# Side-chain changes in a helical minibinder against a bacterial pyridoxamine 5'-phosphate oxidase domain protein

The site on this bacterial pyridoxamine 5'-phosphate oxidase N-terminal domain-containing protein posed a problem of mixed chemistry. Acidic and basic side chains lay among small nonpolar patches and loops with exposed backbone, and a binder covering such a surface must compensate the polar groups it strips of water.

Target sequence: MTIMRSKEDLRALYGHPKPIPTNKVIDHVDDYCQRFIALSPFLVLSTQGKDGLVDISPRGDAPGFVEIENKISLLIPDRRGNNRIDTLENLIENPAIGILFLVPGMDETLRIQGVAEIETDSELCAHFSVQNKTPKSIIRVKAQEVYFQCAKALMRSKLWAGDYAIERSSFPAMGEIMKAHTQLDGPAETREEMLERYKDMMY

The starting binder, 71 residues long, met the site with two helices: MSERERRIEEKREILRLIAEGLLEVQLELVELRDSNNPEDEELHRELFKIFRAANKAHREAVRAVWKEMSQ

The predicted pose of the binder on its target:
């Protein structure tokens, strides 16, 4: 049998973690975590609705875009996207949320797990305005488990060194991909056309 | 490094120093709020408003320098 079906068998294969990996989880954002969050221009949200599918949603802006209200409360603005609101719909059904923060140049990452709610207070949303564009909602996260993840994945991938960076023109423009996936008629949007359209849509 | 690039880098360094200062203020505000002293609640709200305004202005300045870099 090659499929693992029990936690006991899985532990028989891997053994038990040592105290450092087990005890590194804390229940709040301390000074170290706050410093990391303040430097981060990019994070990934993970949510899961009642249908059981896990959603993965990237969020990005200038460093410091995530506000820390207190040691367990974070505010993440919900910026303009393509009007798919799967993250928000999942949070209505199930408040559980995972967050992975990245800092370019640092191979360690910060993970936060907890619960979230969707805040629509107009004064709070206006505080997060960029270029006179106000987010429609703010995701308020109550942190429950917080820890740094080791650098090995980012070190192996050379993510910040750029060793494996490609020439963007060697990959099809998203317009061609979207046309193929949605079966739209007519010419595909070029990368240049997409960039021009985005000028007023980033926020 | 060109003169234009040098001036942009000087602006980025100033913004980095401001970011370090804002971070230290944030750390102090979080500690102050965690004290749970009811007498401090109004002070916390006012200090937090100041921090939010400064942090927002800093983010706007960072975006402005980024836009200058891309020209």
């Amino acid at each position: 049998m090659t499929i693992m079906r029990s936690k006991e068998d899985l532990r028989a294969l891997y053994g038990h973690p040592k105290p450092i990996p087990t005890n590194k989880v804390i229940d709040h954002v301390d000074d170290y975590c706050q410093r990391f969050i303040a430097l981060s221009p990019f994070l990934v949200l993970s949510t899961q609705g009642k249908d059981g599918l896990v959603d993965i949603s990237p969020r990005g802006d200038a460093p410091g875009f995530v506000e820390i209200e207190n040691k367990i409360s974070l505010l993440i603005p919900d910026r303009r996207g393509n009007n798919r609101i799967d993250t928000l719909e999942n949070l209505i059904e199930n408040p559980a949320i995972g967050i992975l923060f990245l800092v370019p140049g640092m191979d360690e990452t910060l993970r936060i797990q907890g619960v979230a709610e969707i805040e629509t207070d107009s004064e709070l949303c206006a505080h997060f305005s960029v270029q006179n564009k106000t987010p429609k909602s703010i995701i308020r996260v109550k942190a429950q488990e917080v820890y740094f993840q080791c650098a090995k994945a980012l070190m192996r991938s050379k993510l910040w060194a750029g060793d494996y960076a490609i020439e963007r023109s060697s990959f099809p423009a998203m317009g061609e991909i979207m046309k193929a996936h949605t079966q739209l008629d007519g010419p595909a949007e070029t990368r240049e056309e997409m960039l021009e359209r985005y000028k007023d849509m980033m926020y | 490094m060109s003169e234009r690039e040098r001036r942009i880098e000087e602006k980025r360094e100033i913004l980095r120093l401001i970011a370090e200062g804002l971070l230290e203020v944030q750390l102090e505000l979080v500690e102050l709020r965690d004290s749970n002293n009811p007498e401090d609640e109004e002070l916390h709200r006012e200090l937090f408003k100041i921090f939010r305004a400064a942090n927002k202005a800093h983010r706007e300045a960072v975006r402005a320098v980024w836009k200058e870099m891309s020209q």

All structures and binding outcomes here were computed, and none was measured in an experiment. Each round altered the parent sequence, meaning the best binder up to that point, and was judged against it.

## Round 1: Glu60Ser

Glu60, on the binder's second helix, had no lasting contact with the target. Serine was predicted to be tolerated, and the parent sequence stood. It made no stable contact either, which probably explained the indifference.

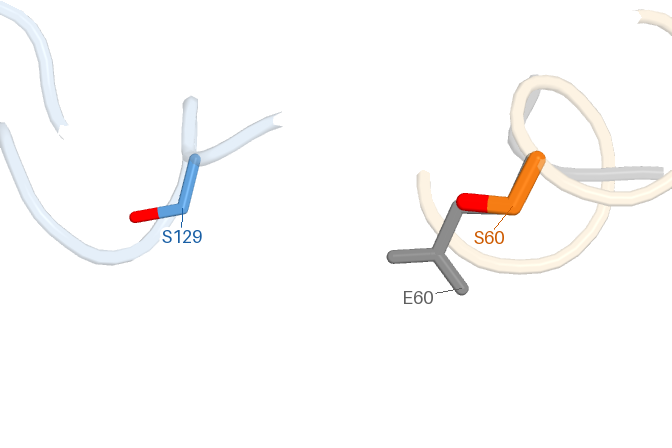
Glu60Ser beside target Ser129, with the old side chain in gray, the new one in orange and the target in blue. Dashes in these pictures mark polar contacts in a single prediction; the text goes by what most predictions agree on, which may be fewer bonds.

## Round 2: Glu31Asp

On the first helix, binder Glu31 formed a salt bridge with target Lys71 while lying near the like charge of target Asp31. Shortening it to aspartate left predicted binding about the same, and the mutation was not kept. Both the attraction and the repulsion persisted, although binder Asp34 lost its own bridge to that lysine.

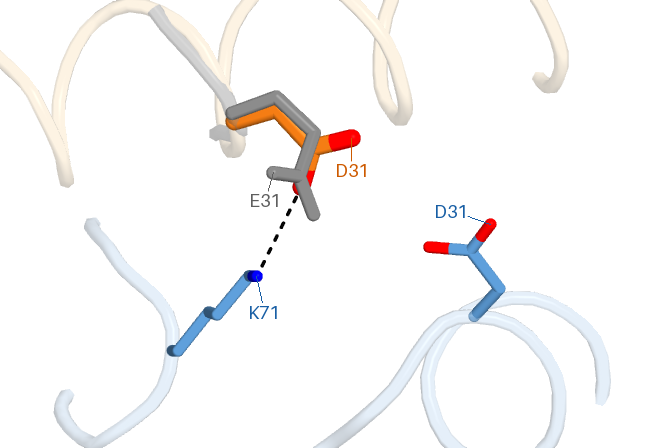
Binder Glu31Asp with target Asp31 and Lys71.

## Round 3: Leu23Ile

Leu23, on the binder's first helix, rested against target Arg35. Its isomer isoleucine was expected to enhance affinity and entered the parent sequence.

Ile23 reached target Ala38 and Leu39 as well as Arg35, so branching nearer the backbone seemed to fit this helical surface better. Farther away, binder Lys56 gained a hydrogen bond to the backbone of target His127, and binder Arg59 settled against target Gly64.

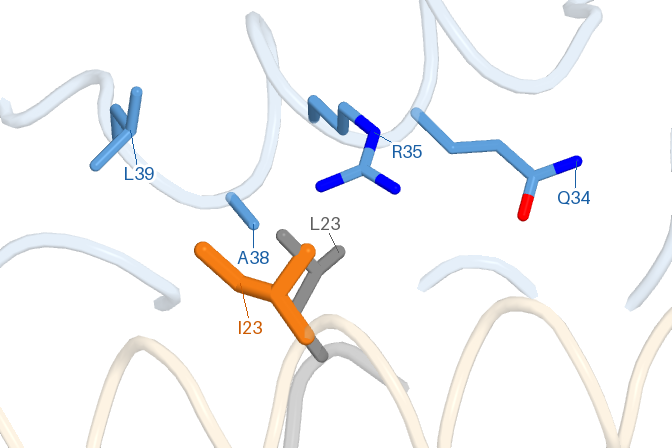
Leu23Ile with target Gln34, Arg35, Ala38 and Leu39.

## Round 4: Gln26Asn and Val62Leu

Binder Gln26, on the first helix, grazed target Gln34, Ala38 and Ile68, while binder Val62, on the second, brushed target Ala62. The double mutant was predicted to bind worse and was set aside.

Asn26 no longer reached target Ala38, whereas Leu62 sat more firmly on target Ala62. Binder Arg33 gained a hydrogen bond to the backbone of target Glu69, and binder Arg52 lost its packing against target Glu67. With both mutations made together, neither could be blamed alone.

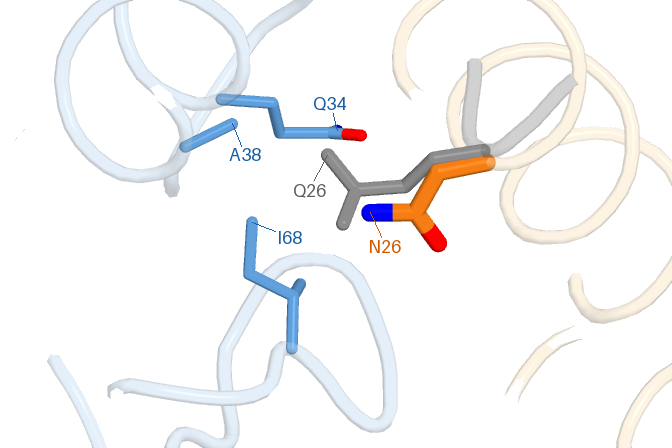
Gln26Asn with target Gln34, Ala38 and Ile68.

## Round 5: Gln26Arg

The same glutamine, lightly touching target Gln34, Ala38 and Ile68, became arginine. This was predicted to be severely damaging and was rejected. The binder could no longer be placed reliably, leaving no contacts to interpret. A long, charged side chain may simply not have fitted there.

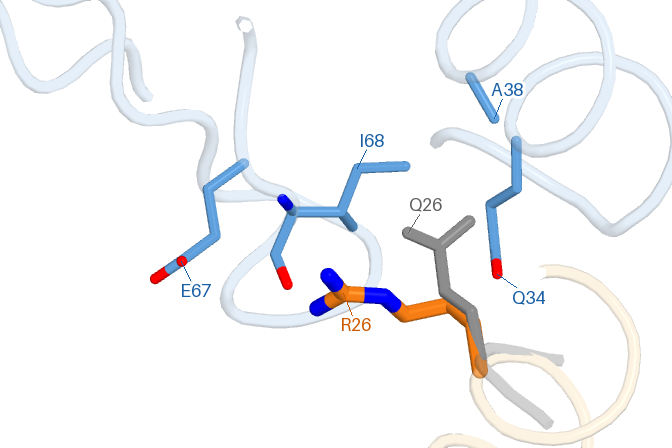
Gln26Arg laid onto the earlier design's pose, with target Gln34, Ala38, Glu67 and Ile68.

## Round 6: Lys56Gln

Lys56, on the binder's second helix, donated a hydrogen bond to the backbone of target His127. Glutamine was expected to reduce affinity, so lysine stayed.

Gln56 only skimmed target Ser129, and binder Arg59 lost its packing against target Gly64, though binder Val30 gained contact with target Ile68. A shorter, neutral side chain probably engaged the exposed backbone less well.

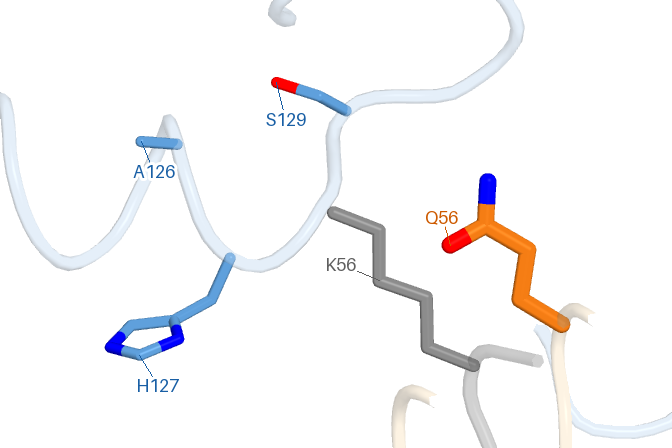
Lys56Gln with target Ala126, His127 and Ser129.

## Round 7: Lys56Tyr

Tyrosine next replaced the lysine bonded to the backbone of target His127. It was predicted to diminish binding and was dropped.

The ring made only glancing contact with target Ser129, Val130 and Gln131. Binder Val30 again gained target Ile68, but binder Arg59 and Arg63 both lost packing. Bulk apparently could not substitute for a flexible, positively charged side chain.

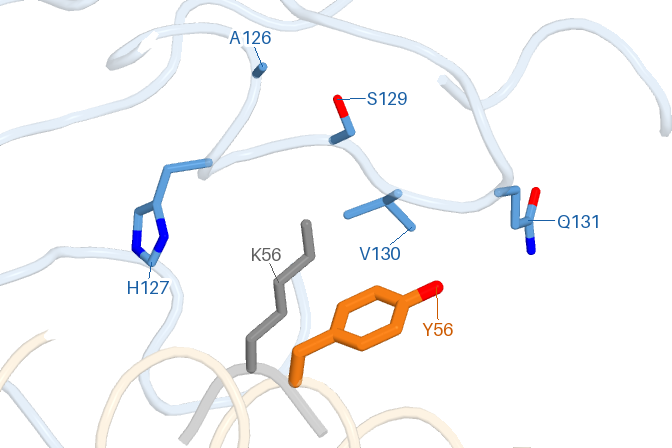
Lys56Tyr with target Ala126, His127, Ser129, Val130 and Gln131.

## Round 8: Phe48Arg

The ring of binder Phe48, on the second helix, lay against target Glu67. Arginine was predicted to be tolerated, without displacing the parent sequence. It formed a salt bridge with that glutamate, while binder Lys56 lost its bond to target His127. Gains and losses may have cancelled.

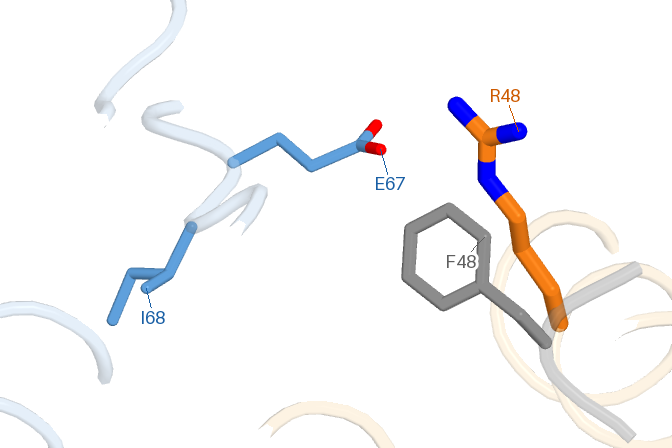
Phe48Arg with target Glu67 and Ile68.

## Round 9: Arg63Lys

Arg63, on the binder's second helix, paired with target Asp61 and leaned on Ala62 and Val130, close to the positive charge of target Arg79. The lysine variant was predicted to bind far worse and was discarded.

No trustworthy binding geometry emerged. Since the charge was unchanged, the broad, flat guanidinium group seemed to have supplied something that lysine's amine could not.

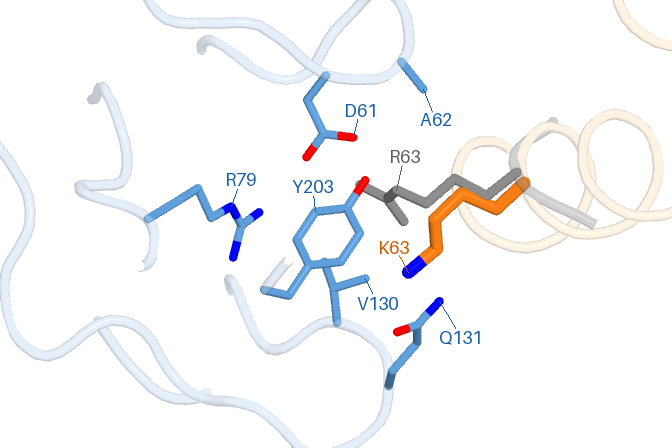
Arg63Lys laid onto the earlier design's pose, with target Asp61, Ala62, Arg79, Val130, Gln131 and Tyr203.

## Round 10: Ala19Leu

Binder Ala19, one helical turn from Ile23, made no persistent contact with the target. Leucine was predicted to be advantageous and was carried forward.

It lightly touched target Ala38, Leu39 and Pro63, while binder Phe48 came away from target Glu67. The larger side chain plausibly extended coverage of the nonpolar patch beside binder Ile23.

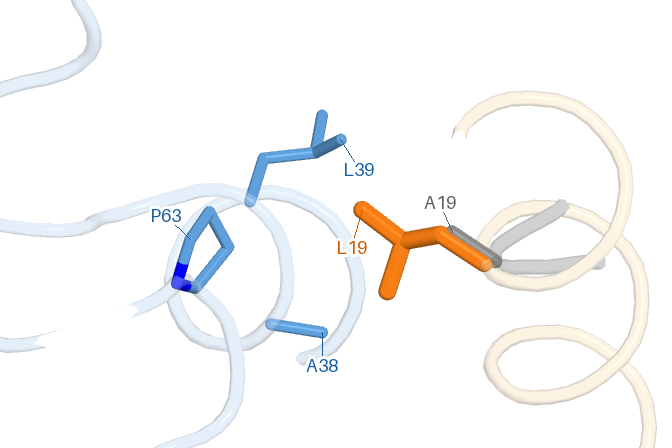
Ala19Leu with target Ala38, Leu39 and Pro63.

## Round 11: Arg59Glu

From the second helix, binder Arg59 lay across target Ala62, Gly64 and Phe65, hydrogen-bonded to the Gly64 backbone and formed a salt bridge with Glu67. Reversing its charge was expected to reduce affinity, and arginine was retained.

Glu59 kept contact with target Ala62 and bonded to the backbone of target Phe65, but the salt bridge was gone. Reduced packing and an acid placed near target Glu67 were the likely costs.

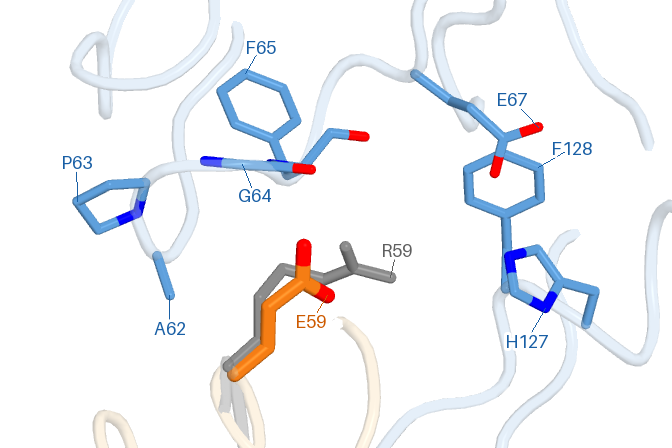
Arg59Glu with target Ala62, Gly64, Phe65, Glu67 and their neighbours.

## Round 12: Lys56Gln with Leu19 present

In the updated parent sequence, binder Lys56 both touched target His127 and bonded to its backbone. Glutamine was again predicted to be damaging and was not adopted.

This time it bonded to the backbone of target Ser129, and binder Phe48 regained target Glu67. A neutral hydrogen bond was apparently insufficient, suggesting that lysine's charge or reach mattered.

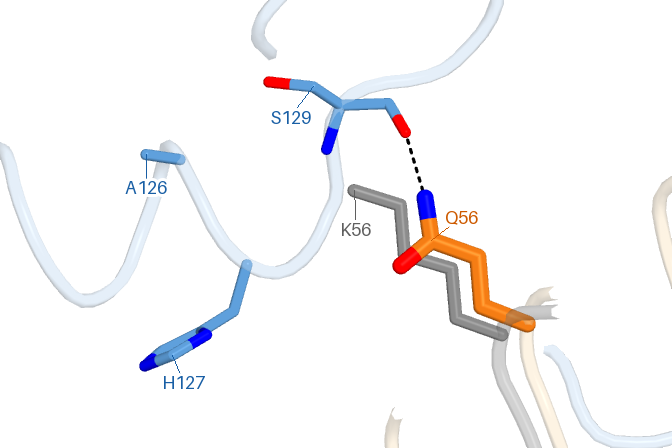
Lys56Gln with target Ala126, His127 and Ser129.

## Round 13: Trp66Glu

Trp66, late in the binder's second helix, had no consistent partner on the target. Glutamate was predicted to diminish binding, so tryptophan remained.

Glu66 found no partner either, and binder Phe48 regained target Glu67, so the contacts did not explain the result.

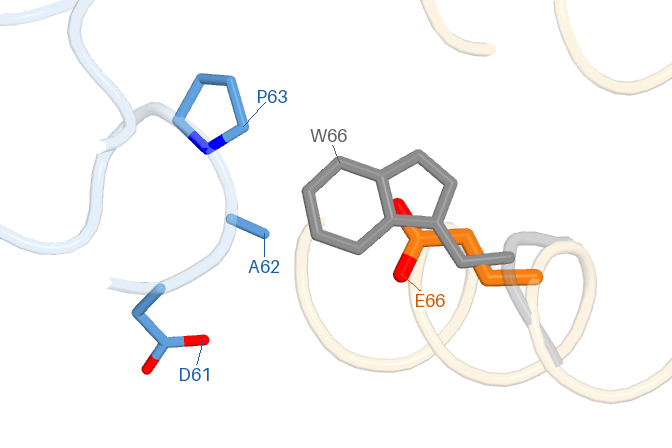
Trp66Glu with target Asp61, Ala62 and Pro63.

## Round 14: Arg52Lys

Binder Arg52, on the second helix, made a salt bridge with target Glu67 and rested on target His127. With lysine there, the design was predicted to bind worse and was passed over.

Lys52 kept the histidine contact but lost the bridge, and binder Asn55 hydrogen-bonded to the glutamate instead. Arginine's longer reach probably let it serve both partners.

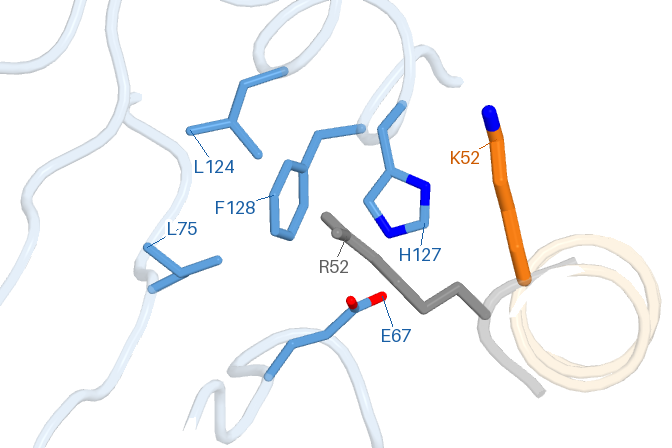
Arg52Lys with target Glu67, Leu75, Leu124, His127 and Phe128.

## Round 15: Asp34Ala

Asp34, on the binder's first helix, lay against target Lys71 in a salt bridge. Trimming it to alanine was predicted to be tolerated, and the parent sequence stayed unchanged. Ala34 held no regular contact, so the bridge seemed to contribute little, perhaps because binder Glu31 also paired with that lysine.

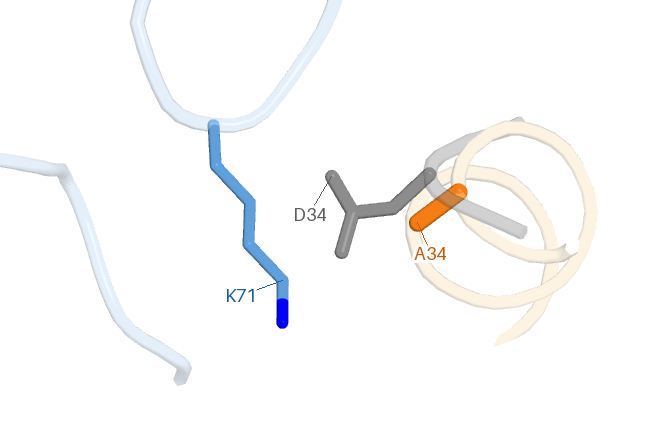
Asp34Ala with target Lys71.

## Round 16: Arg33Lys and Arg63Tyr

Binder Arg33, on the first helix, hydrogen-bonded to the backbone of target Glu69. Binder Arg63, still near target Arg79, paired with target Asp61, touched Val130 and Tyr203, and hydrogen-bonded to the latter. Together the two mutations were predicted to boost binding, and both joined the parent sequence.

Lys33 only brushed target Glu69 and Asn70, while Tyr63 nestled against target Val130, Gln131 and Tyr203. Binder Leu19, Val30 and Asn55 gained contacts with target Pro63, Ile68 and Glu67, respectively, and binder Arg59 left target Ala62 and Gly64. A flat, neutral ring may have preserved packing while relieving repulsion from target Arg79, but neither mutation was tested alone.

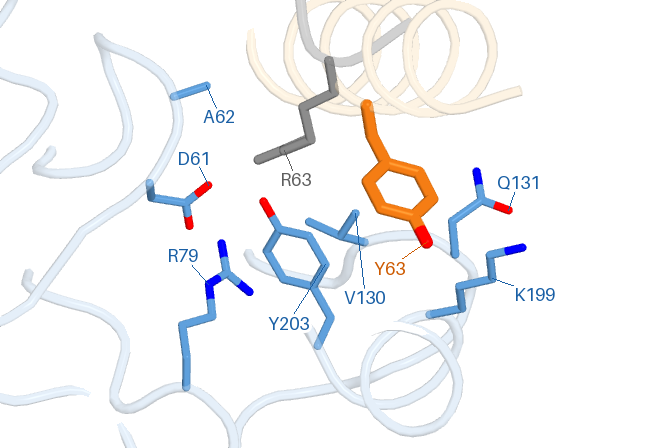
Arg63Tyr with target Asp61, Arg79, Val130, Gln131, Tyr203 and their neighbours.

## Round 17: Ala64Asp

Ala64, on the binder's second helix, had no sustained target contact. Aspartate was predicted to be neutral for binding and was not taken up. It added a hydrogen bond to target Gln131, which perhaps only replaced bonds to water.

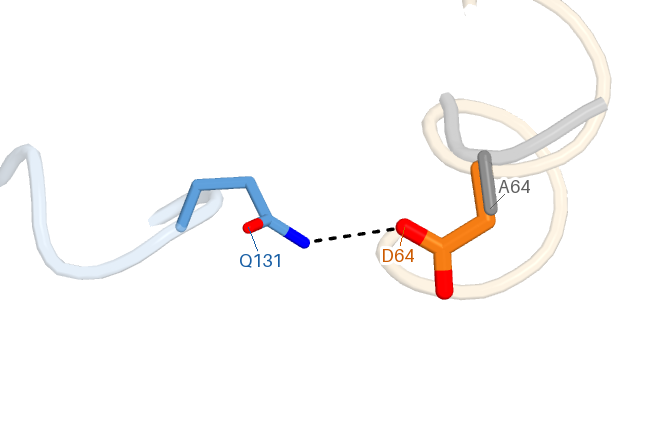
Ala64Asp with target Gln131.

## Round 18: Val30Gln

Val30, on the binder's first helix, sat among target Gln34, Ile68, Asn70 and Lys71. Glutamine was expected to reduce affinity sharply, and valine was kept.

Gln30 retained only the lysine contact. Binder Gln26 lost its packing and backbone hydrogen bond with target Ile68, and binder Glu31 lost its salt bridge, although binder Arg52 gained contacts. The longer, polar side chain probably disturbed a snug fit on which its neighbours depended.

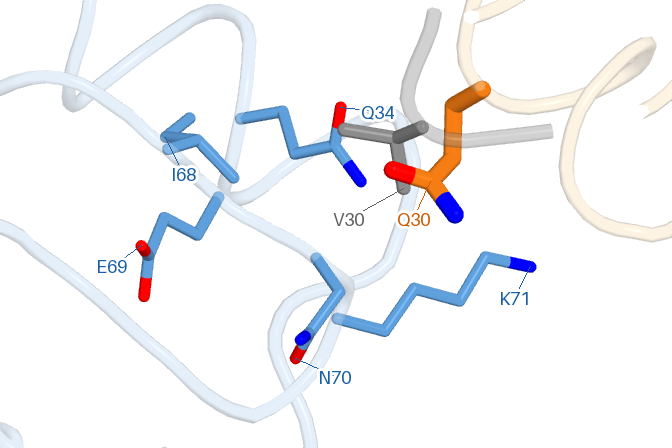
Val30Gln with target Gln34, Ile68, Glu69, Asn70 and Lys71.

## Ala19Leu, Leu23Ile, Arg33Lys and Arg63Tyr together

The best design overall carried these four mutations. It was predicted to bind far better than the start, with a confidently modelled interface.

Final sequence: MSERERRIEEKREILRLILEGLIEVQLELVELKDSNNPEDEELHRELFKIFRAANKAHREAVYAVWKEMSQ

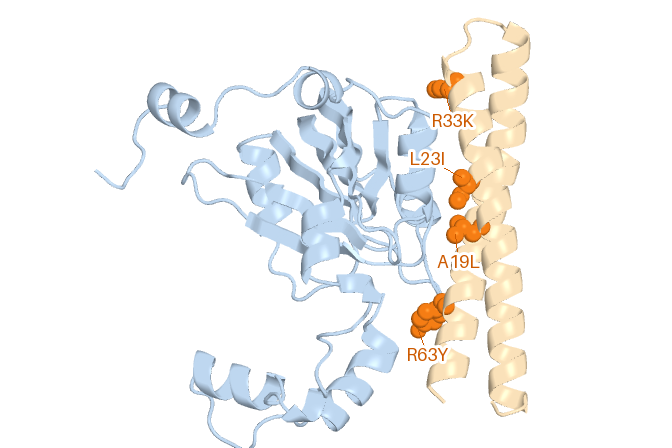
The whole final complex, with the target in pale blue, the binder in pale orange and side chains that differ from the start as orange spheres.

## What this target wanted from a binder

On the first helix, the predictions favored fitted nonpolar side chains: leucine at 19 and isoleucine at 23 over target Ala38, Leu39 and Pro63, and compact valine at 30 between target Gln34 and Ile68. Glutamine at 26 supplied a hydrogen bond to the backbone of target Ile68.

On the second helix, they favored arginine at 52 and 59 and lysine at 56, facing target Glu67 and the stretch around His127. Position 63 appeared to suit a flat side chain against target Val130 and Tyr203, with tyrosine, accompanied by binder Lys33, ranking highest. Tryptophan was preferred to glutamate at 66, and in the final model it lay against target Met202.

Binder positions 31, 34, 48, 60 and 64 accepted the substitutions tried, and an added salt bridge or hydrogen bond did not guarantee a predicted gain. The predictions disfavored an acid at 59, glutamine or tyrosine at 56 and lysine at 52, and weighed most heavily against arginine at 26, glutamine at 30 and lysine at 63.